# Mutations in a minibinder designed against an ArsR family regulator

The target was a bacterial transcriptional regulator of the ArsR family.

Target sequence: MSADPVWDALADPTRREIVTRLAEQDLAAGEIAEFFPVSRPGISRHLRVLREAGLVSVRGQAQRRIYRLEPEAIDPVGQWCSQVTTFWNQRLDALETEIARGRRATRDADPAPGAEPEETP

Starting binder sequence: MKRRNRVLKALAAVAIKFIRNLKSLVSRLERIIKILEEQIKARGRGDKRLIALLKLLKKIKKKKKKRIKESEAELEGLLERIKKNANQ

Here is the predicted structure of the unmutated complex.
């Protein structure tokens, strides 16, 4: 799944708010830092995660680094949300089949790989 | 040309679809939980694995309901920003 880095990057509410503000305008790192009660090193780390996931890009302008949202990054987020939903629906389909059989659901209530679903976008 | 409302609207559309899909998933979990509760009642309460599965599904449902509330708050914020920009 090529969207895993994007999804992990957007698991953090601060990074989601950074994306929302960059959707409105390009911003320098210092301008971004003014919106949040997070230290300057903390903001730099968030921006690095977003950049490495391909959600934002940076350009130099004199002595400033200007960040922008990559518009093409939005489609993969939507597709990842759909894939996570499909994953859960497929597991629930299998579970409903076993419950309808009755016998297997009561004996092997946890036969699935990874017993507990871990995906939380 | 300003593109900020177009991008904000795209983010809102993703959020709307995500919330809708999560609500559908929660409704489905609720139905499955009810069926399991009925089977436990009908078969006696000695099946520890079925009881453990019921407990897990209830935990998953609670977590998804919390995520829905978070996503709804974020969507509301996106829509307010879109409305504010359109009034300028």
């Amino acid at each position: 799944m090529s969207a895993d880095p994007v999804w992990d990057a957007l698991a953090d509410p601060t990074r989601r708010e950074i994306v929302t503000r960059l959707a409105e305008q390009d911003l320098a790192a210092g301008e971004i830092a003014e919106f949040f009660p997070v230290s300057r090193p903390g903001i730099s780390r968030h921006l690095r995660v977003l950049r490495e996931a391909g959600l934002v890009s940076v350009r130099g302008q004199a002595q400033r680094r200007i960040y922008r949202l990559e518009p093409e990054a939005i489609d993969p987020v939507g597709q990842w949300c759909s894939q996570v939903t499909t994953f859960w629906n497929q597991r629930l389909d299998a579970l409903e089949t076993e419950i309808a059989r009755g016998r297997r659901a009561t004996r092997d209530a946890d036969p699935a790989p990874g017993a507990e679903p871990e995906e939380t976008p | 040309m300003k593109r900020r409302n177009r991008v904000l609207k795209a983010l809102a559309a993703v959020a709307i679809k995500f919330i809708r899909n999560l609500k559908s998933l929660v409704s489905r979990l609720e139905r499955i939980i009810k069926i399991l509760e009925e089977q436990i009642k009908a078969r006696g309460r000695g099946d520890k694995r079925l009881i453990a599965l019921l407990k897990l599904l209830k935990k998953i449902k609670k977590k998804k309901k919390k995520r829905i509330k978070e996503s709804e708050a974020e969507l509301e914020g996106l829509l307010e920003r879109i409305k504010k920009n359109a009034n300028q």

All structures and changes in binding described here were predicted computationally, and none was measured experimentally.

## R4N, V14L, I60F and R81N

In the binder's first helix, R4 lay against target E24 and V14 against target G78. In the second, I60 contacted target W88, while R81 formed salt bridges with target E17 and E24. Together, the mutations were predicted to be strongly deleterious, and the starting design remained the baseline. No reliable binding mode emerged. Lost charge pairing or crowding by the larger side chains may have contributed.

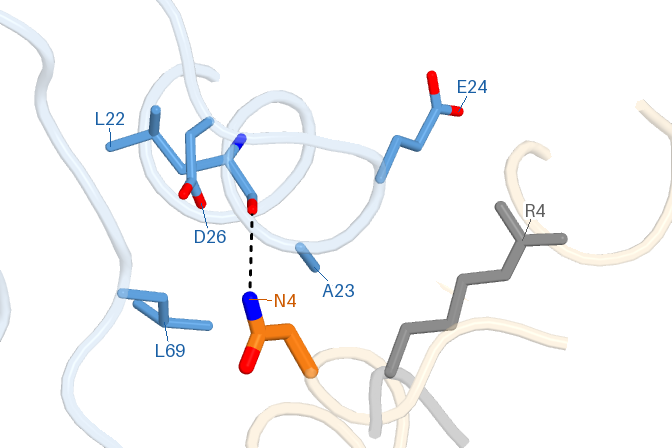
R4N near target A23, E24 and D26, with the old side chain in gray, the new one in orange and target residues in blue. Only one of the repeated predictions is pictured each time, with dashes for its possible hydrogen bonds; the discussion ignores those that don't recur across predictions.

## L8R, R28P, L57S and K63M

Binder L8 contacted target A23 and E24, and R28 hydrogen-bonded to target N89 and paired with D93 and E96. Binder L57 met target L95, whereas K63 had no stable partner. This candidate ranked far worse and could not be placed reliably. Proline may have disrupted the first helix, and replacing leucines with polar residues may have weakened hydrophobic packing.

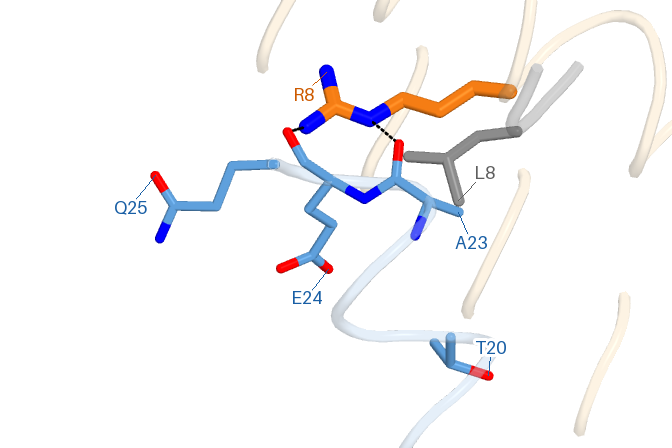
L8R near target T20, A23 and E24.

## A10R

A10, in the binder's first helix, rested against target I74. The mutation was predicted to be beneficial and became the baseline. Arginine kept that contact, adding a salt bridge to target D75 and a hydrogen bond to the P71 backbone. Its long, positively tipped side chain probably suited a hydrophobic patch bordered by an acid. The binder also shifted: L11 reached target V19, K17 and N21 gained hydrogen bonds, and L25 lost target L92.

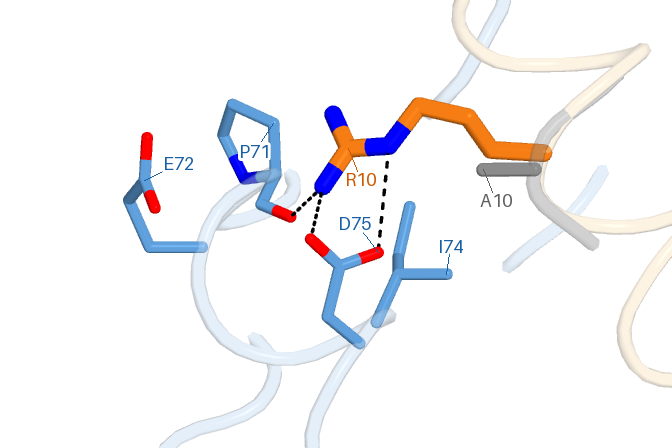
A10R with target P71, I74 and D75.

## E38R

Binder E38, late in the first helix, had no persistent target contact. Reversing its charge was predicted to be neutral, leaving the baseline unchanged. Arginine found no partner either, which likely explained the result.

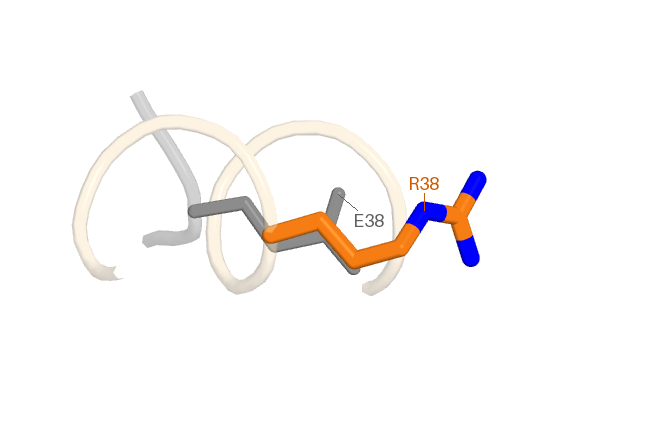
E38R, with no target residue close enough to be drawn.

## K17I

In the first helix, binder K17 hydrogen-bonded to target S82 and the G78 backbone. The candidate ranked about level with the baseline and was not retained. Isoleucine only grazed target C81, while binder V7 gained contact with target P71. The lysine's hydrogen bonds apparently contributed little.

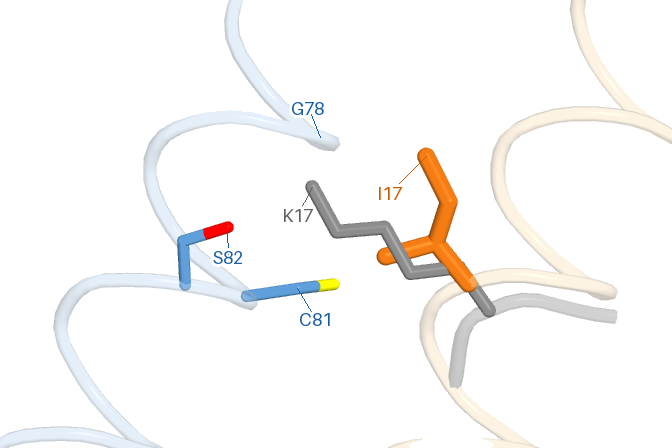
K17I beside target G78, C81 and S82.

## N21G, L25T, S71L and L78I

In the binder's first helix, N21 hydrogen-bonded to target T85 and L25 lay against target W88. In the second, S71 had no lasting contact and L78 met target T20. This combination ranked better, and all four mutations entered the baseline.

Binder T25 kept the W88 contact and hydrogen-bonded to target N89, which now bonded to binder S24 in place of R28. Binder L71 settled against target R16, while G21 and I78 made only marginal contacts. Smaller side chains at 21 and 25 may have let the helix sit closer, and leucine could cover the aliphatic stem of R16, but no mutation was tested alone.

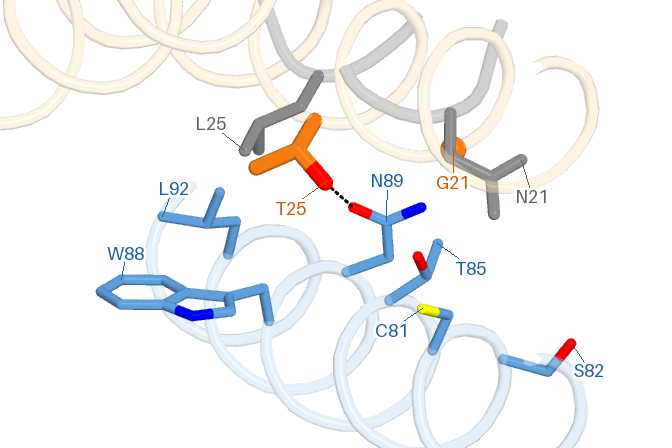
L25T and N21G facing target T85, W88 and N89.

## L8Y, E38K, G44R and E74Q

Binder L8 contacted target A23 and E24, and the loop residue G44 had no partner. Binder E38 by now formed a salt bridge with target R103, as E74 did with target R16. The set was predicted to be strongly deleterious and was discarded. Tyrosine kept the leucine's contacts, but K38, R44 and Q74 made no stable ones. The binder shifted, separating L11 from target V19 and E70 from target R16. Weaker charge pairing around R16 was one plausible cause.

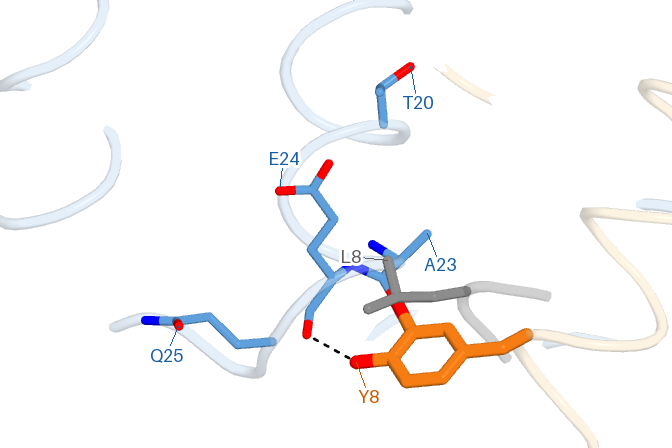
L8Y beside target T20, A23 and E24.

## I35R

Binder I35, in the first helix, touched target I99. Arginine here was predicted to be neutral and was not adopted. It formed a salt bridge with target E96 instead, suggesting an even exchange of hydrophobic contact for charge pairing.

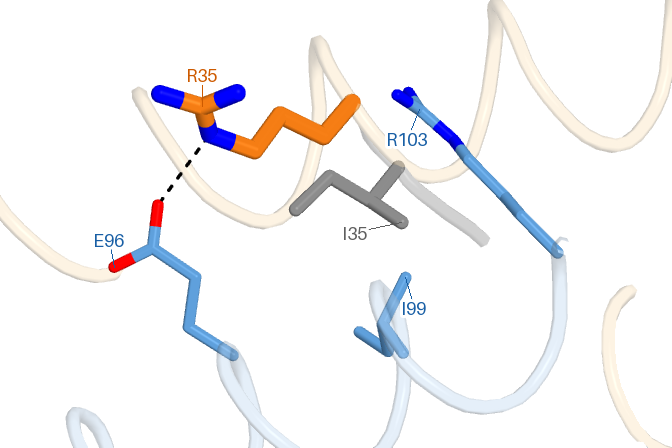
I35R near target E96, I99 and R103.

## L8F, L11A, L36E and L71A

These binder leucines all met the target: L8 at A23 and E24, L11 at V19 and I74, L36 at I99, and L71 at R16. The candidate ranked far below the baseline, with no dependable arrangement of the complex. The alanines and glutamate probably removed hydrophobic packing at widely separated sites, though individual effects were unresolved.

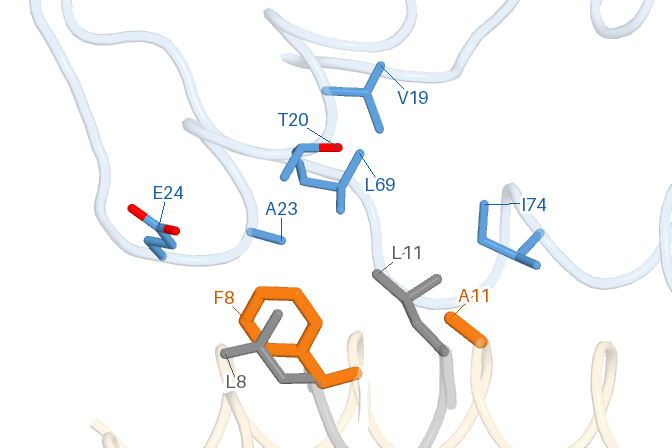
L8F and L11A near target V19, A23, E24 and I74.

## R31V

R31, in the binder's first helix, lay along target E96 and formed a salt bridge with it. The mutation was predicted to be deleterious, so arginine stayed. Valine scarcely reached E96, and among other rearrangements binder I32 lost target L95. The arginine's length and charge both seemed useful, although valine's low helix propensity may also have mattered.

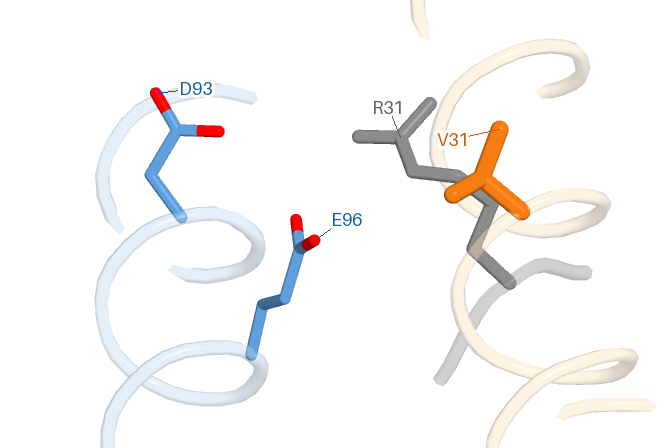
R31V opposite target D93 and E96.

## I32L

The neighboring binder residue, I32, contacted target L92, L95 and E96. Its replacement ranked about the same and was not carried forward. Leucine kept these contacts, while binder I35 moved from target I99 to E96. The site appeared to accept either aliphatic shape.

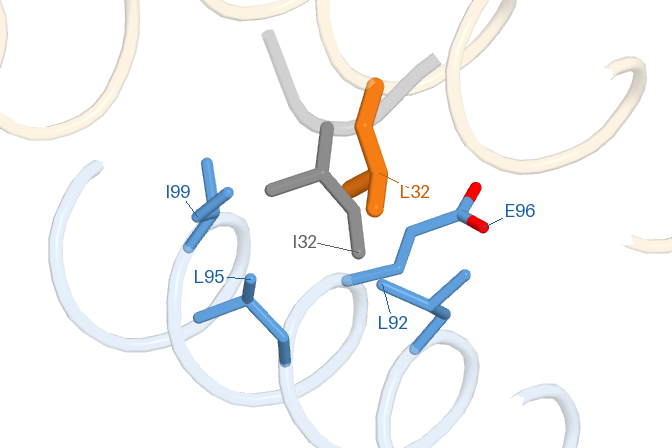
I32L among target L92, L95, E96 and I99.

## N85R

Near the end of the second helix, binder N85 hydrogen-bonded to target E24. The predicted effect was neutral, and the baseline stood. Despite its complementary charge, arginine only brushed E24. New contacts from binder R4 to target Q25 and D26 may have offset the lost bond.

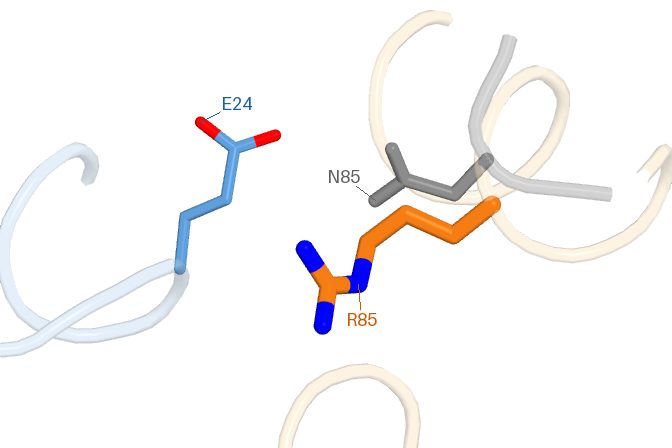
N85R near target E24.

## R31L, R49S, L57M and R81V

Binder R31 formed a salt bridge with target E96, and R81 did so with target E17 and E24. Binder L57 contacted target L95, while R49 had no regular partner. The mutations were jointly predicted to be strongly deleterious and were dropped. The binder's position became uncertain, plausibly because charge pairs were removed at both ends of the interface.

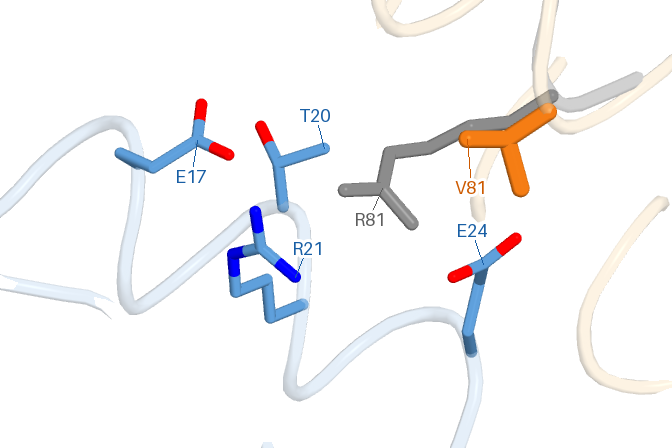
R81V, overlaid on the baseline pose, with target E17, T20, R21 and E24.

## E38Q

In this baseline, binder E38 paired with target R103. Removing its charge was predicted to be neutral, and glutamate was kept. Glutamine had no consistent contact, while binder R4 and R67 gained backbone hydrogen bonds to target E24 and P121, respectively. The peripheral salt bridge appeared dispensable.

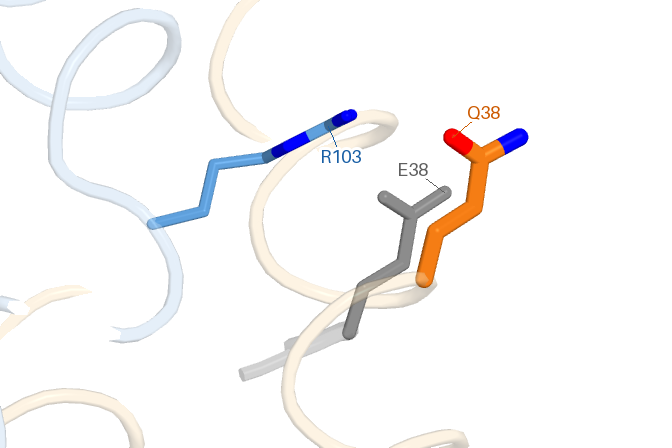
E38Q near target R103.

## L8Y, S24Q, R28Y and R49F

Binder L8 contacted target A23 and E24, and S24 hydrogen-bonded to target N89. Binder R28 lay across target N89 and L92 and paired with D93, whereas R49 had no stable contact. The candidate ranked far worse, and the baseline was retained. No trustworthy complex was obtained. Bulkier residues around N89 and loss of the D93 salt bridge were possible causes.

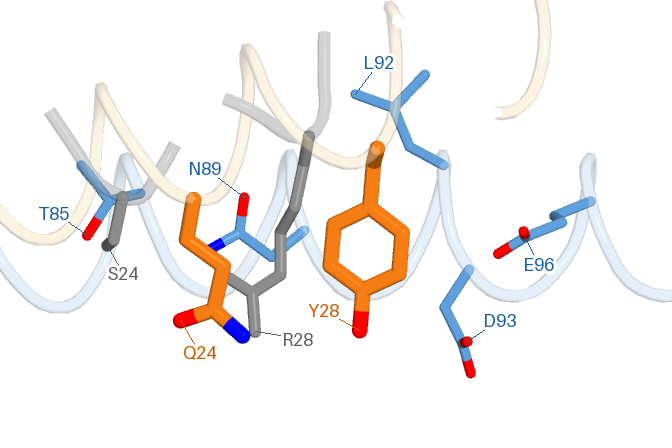
R28Y and S24Q near target N89, L92 and D93.

## R4S, F18I, T25G and L71I

Binder R4 contacted target E24, F18 met target W7 and C81, and L71 lay against target R16. Binder T25 touched target W88 and hydrogen-bonded to N89. This set was predicted to be deleterious and was not kept. Binder I18 retained only C81, while S4, G25 and I71 made glancing contacts. Target W88 also lost binder I60 and K64, so reduced packing around the target's tryptophans may have contributed.

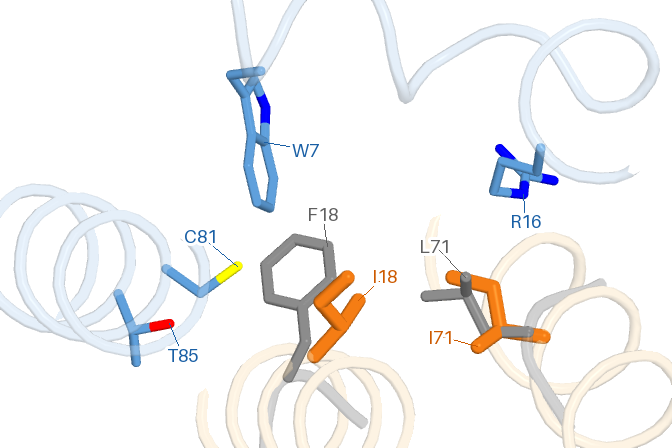
F18I and L71I with target W7, R16 and C81.

## R3H, R10S, R31I and I32L

Binder R3 sat near the like-charged target R68. Binder R10 engaged target P71, I74 and D75, R31 paired with target E96, and I32 contacted target L92, L95 and E96. The candidate ranked far worse and had no well-defined binding mode. Since I32L alone had been neutral, and single mutations had favored arginine at 10 and 31, losing those arginines was the likeliest explanation.

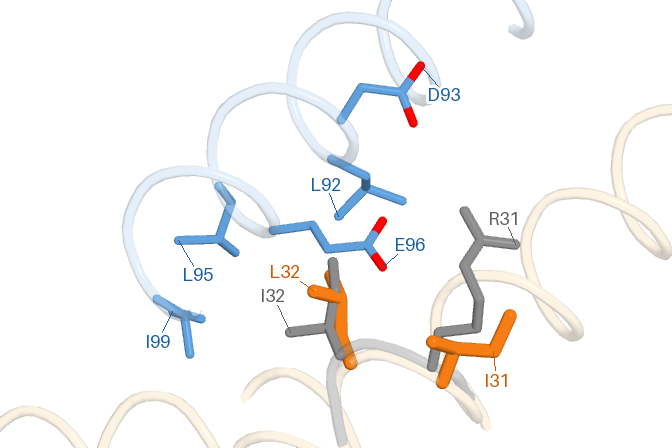
I32L and R31I, overlaid on the baseline pose, near target L92, L95 and E96.

## Final design and the target's preferences

The best design carried A10R, N21G, L25T, S71L and L78I. It ranked far better than the starting design, and its interface was predicted with confidence.

Final binder sequence: MKRRNRVLKRLAAVAIKFIRGLKSTVSRLERIIKILEEQIKARGRGDKRLIALLKLLKKIKKKKKKRIKELEAELEGILERIKKNANQ

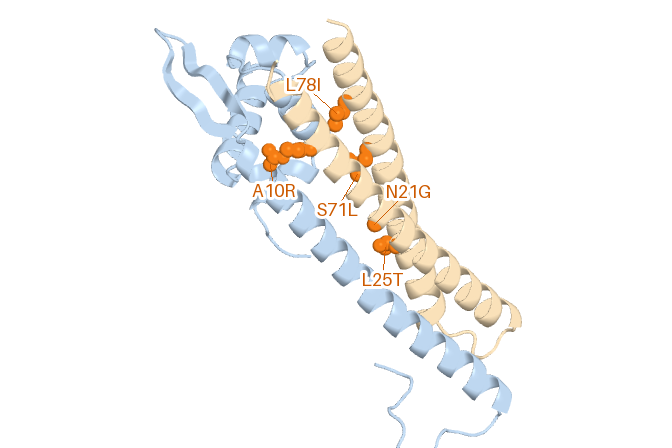
The final complex, with the target in pale blue, the binder in pale orange and side chains that differ from the start as orange spheres.

The predictions favored a hydrophobic binder face bordered by complementary charges. Single mutations best supported arginine at binder position 10, facing target I74 and D75, and at 31, facing target E96. Grouped mutations suggested keeping binder R28 opposite target D93, R81 opposite target E17 and E24, and E74 and L71 against target R16.

The modelled packing involved aliphatic binder residues at 8, 11, 14, 32, 36, 57 and 60, with F18 against target W7 and C81. Small polar side chains at binder 24 and 25 suited target N89, in a design that also had glycine at 21. Binder positions 17, 32, 35, 38 and 85 tolerated the single mutations tried, without gain.

The predictions disfavored combinations that stripped interface salt bridges, shrank the contacting hydrophobic residues or made them polar, crowded target N89, or put proline in the first helix, although these groups could not establish the cost of each mutation.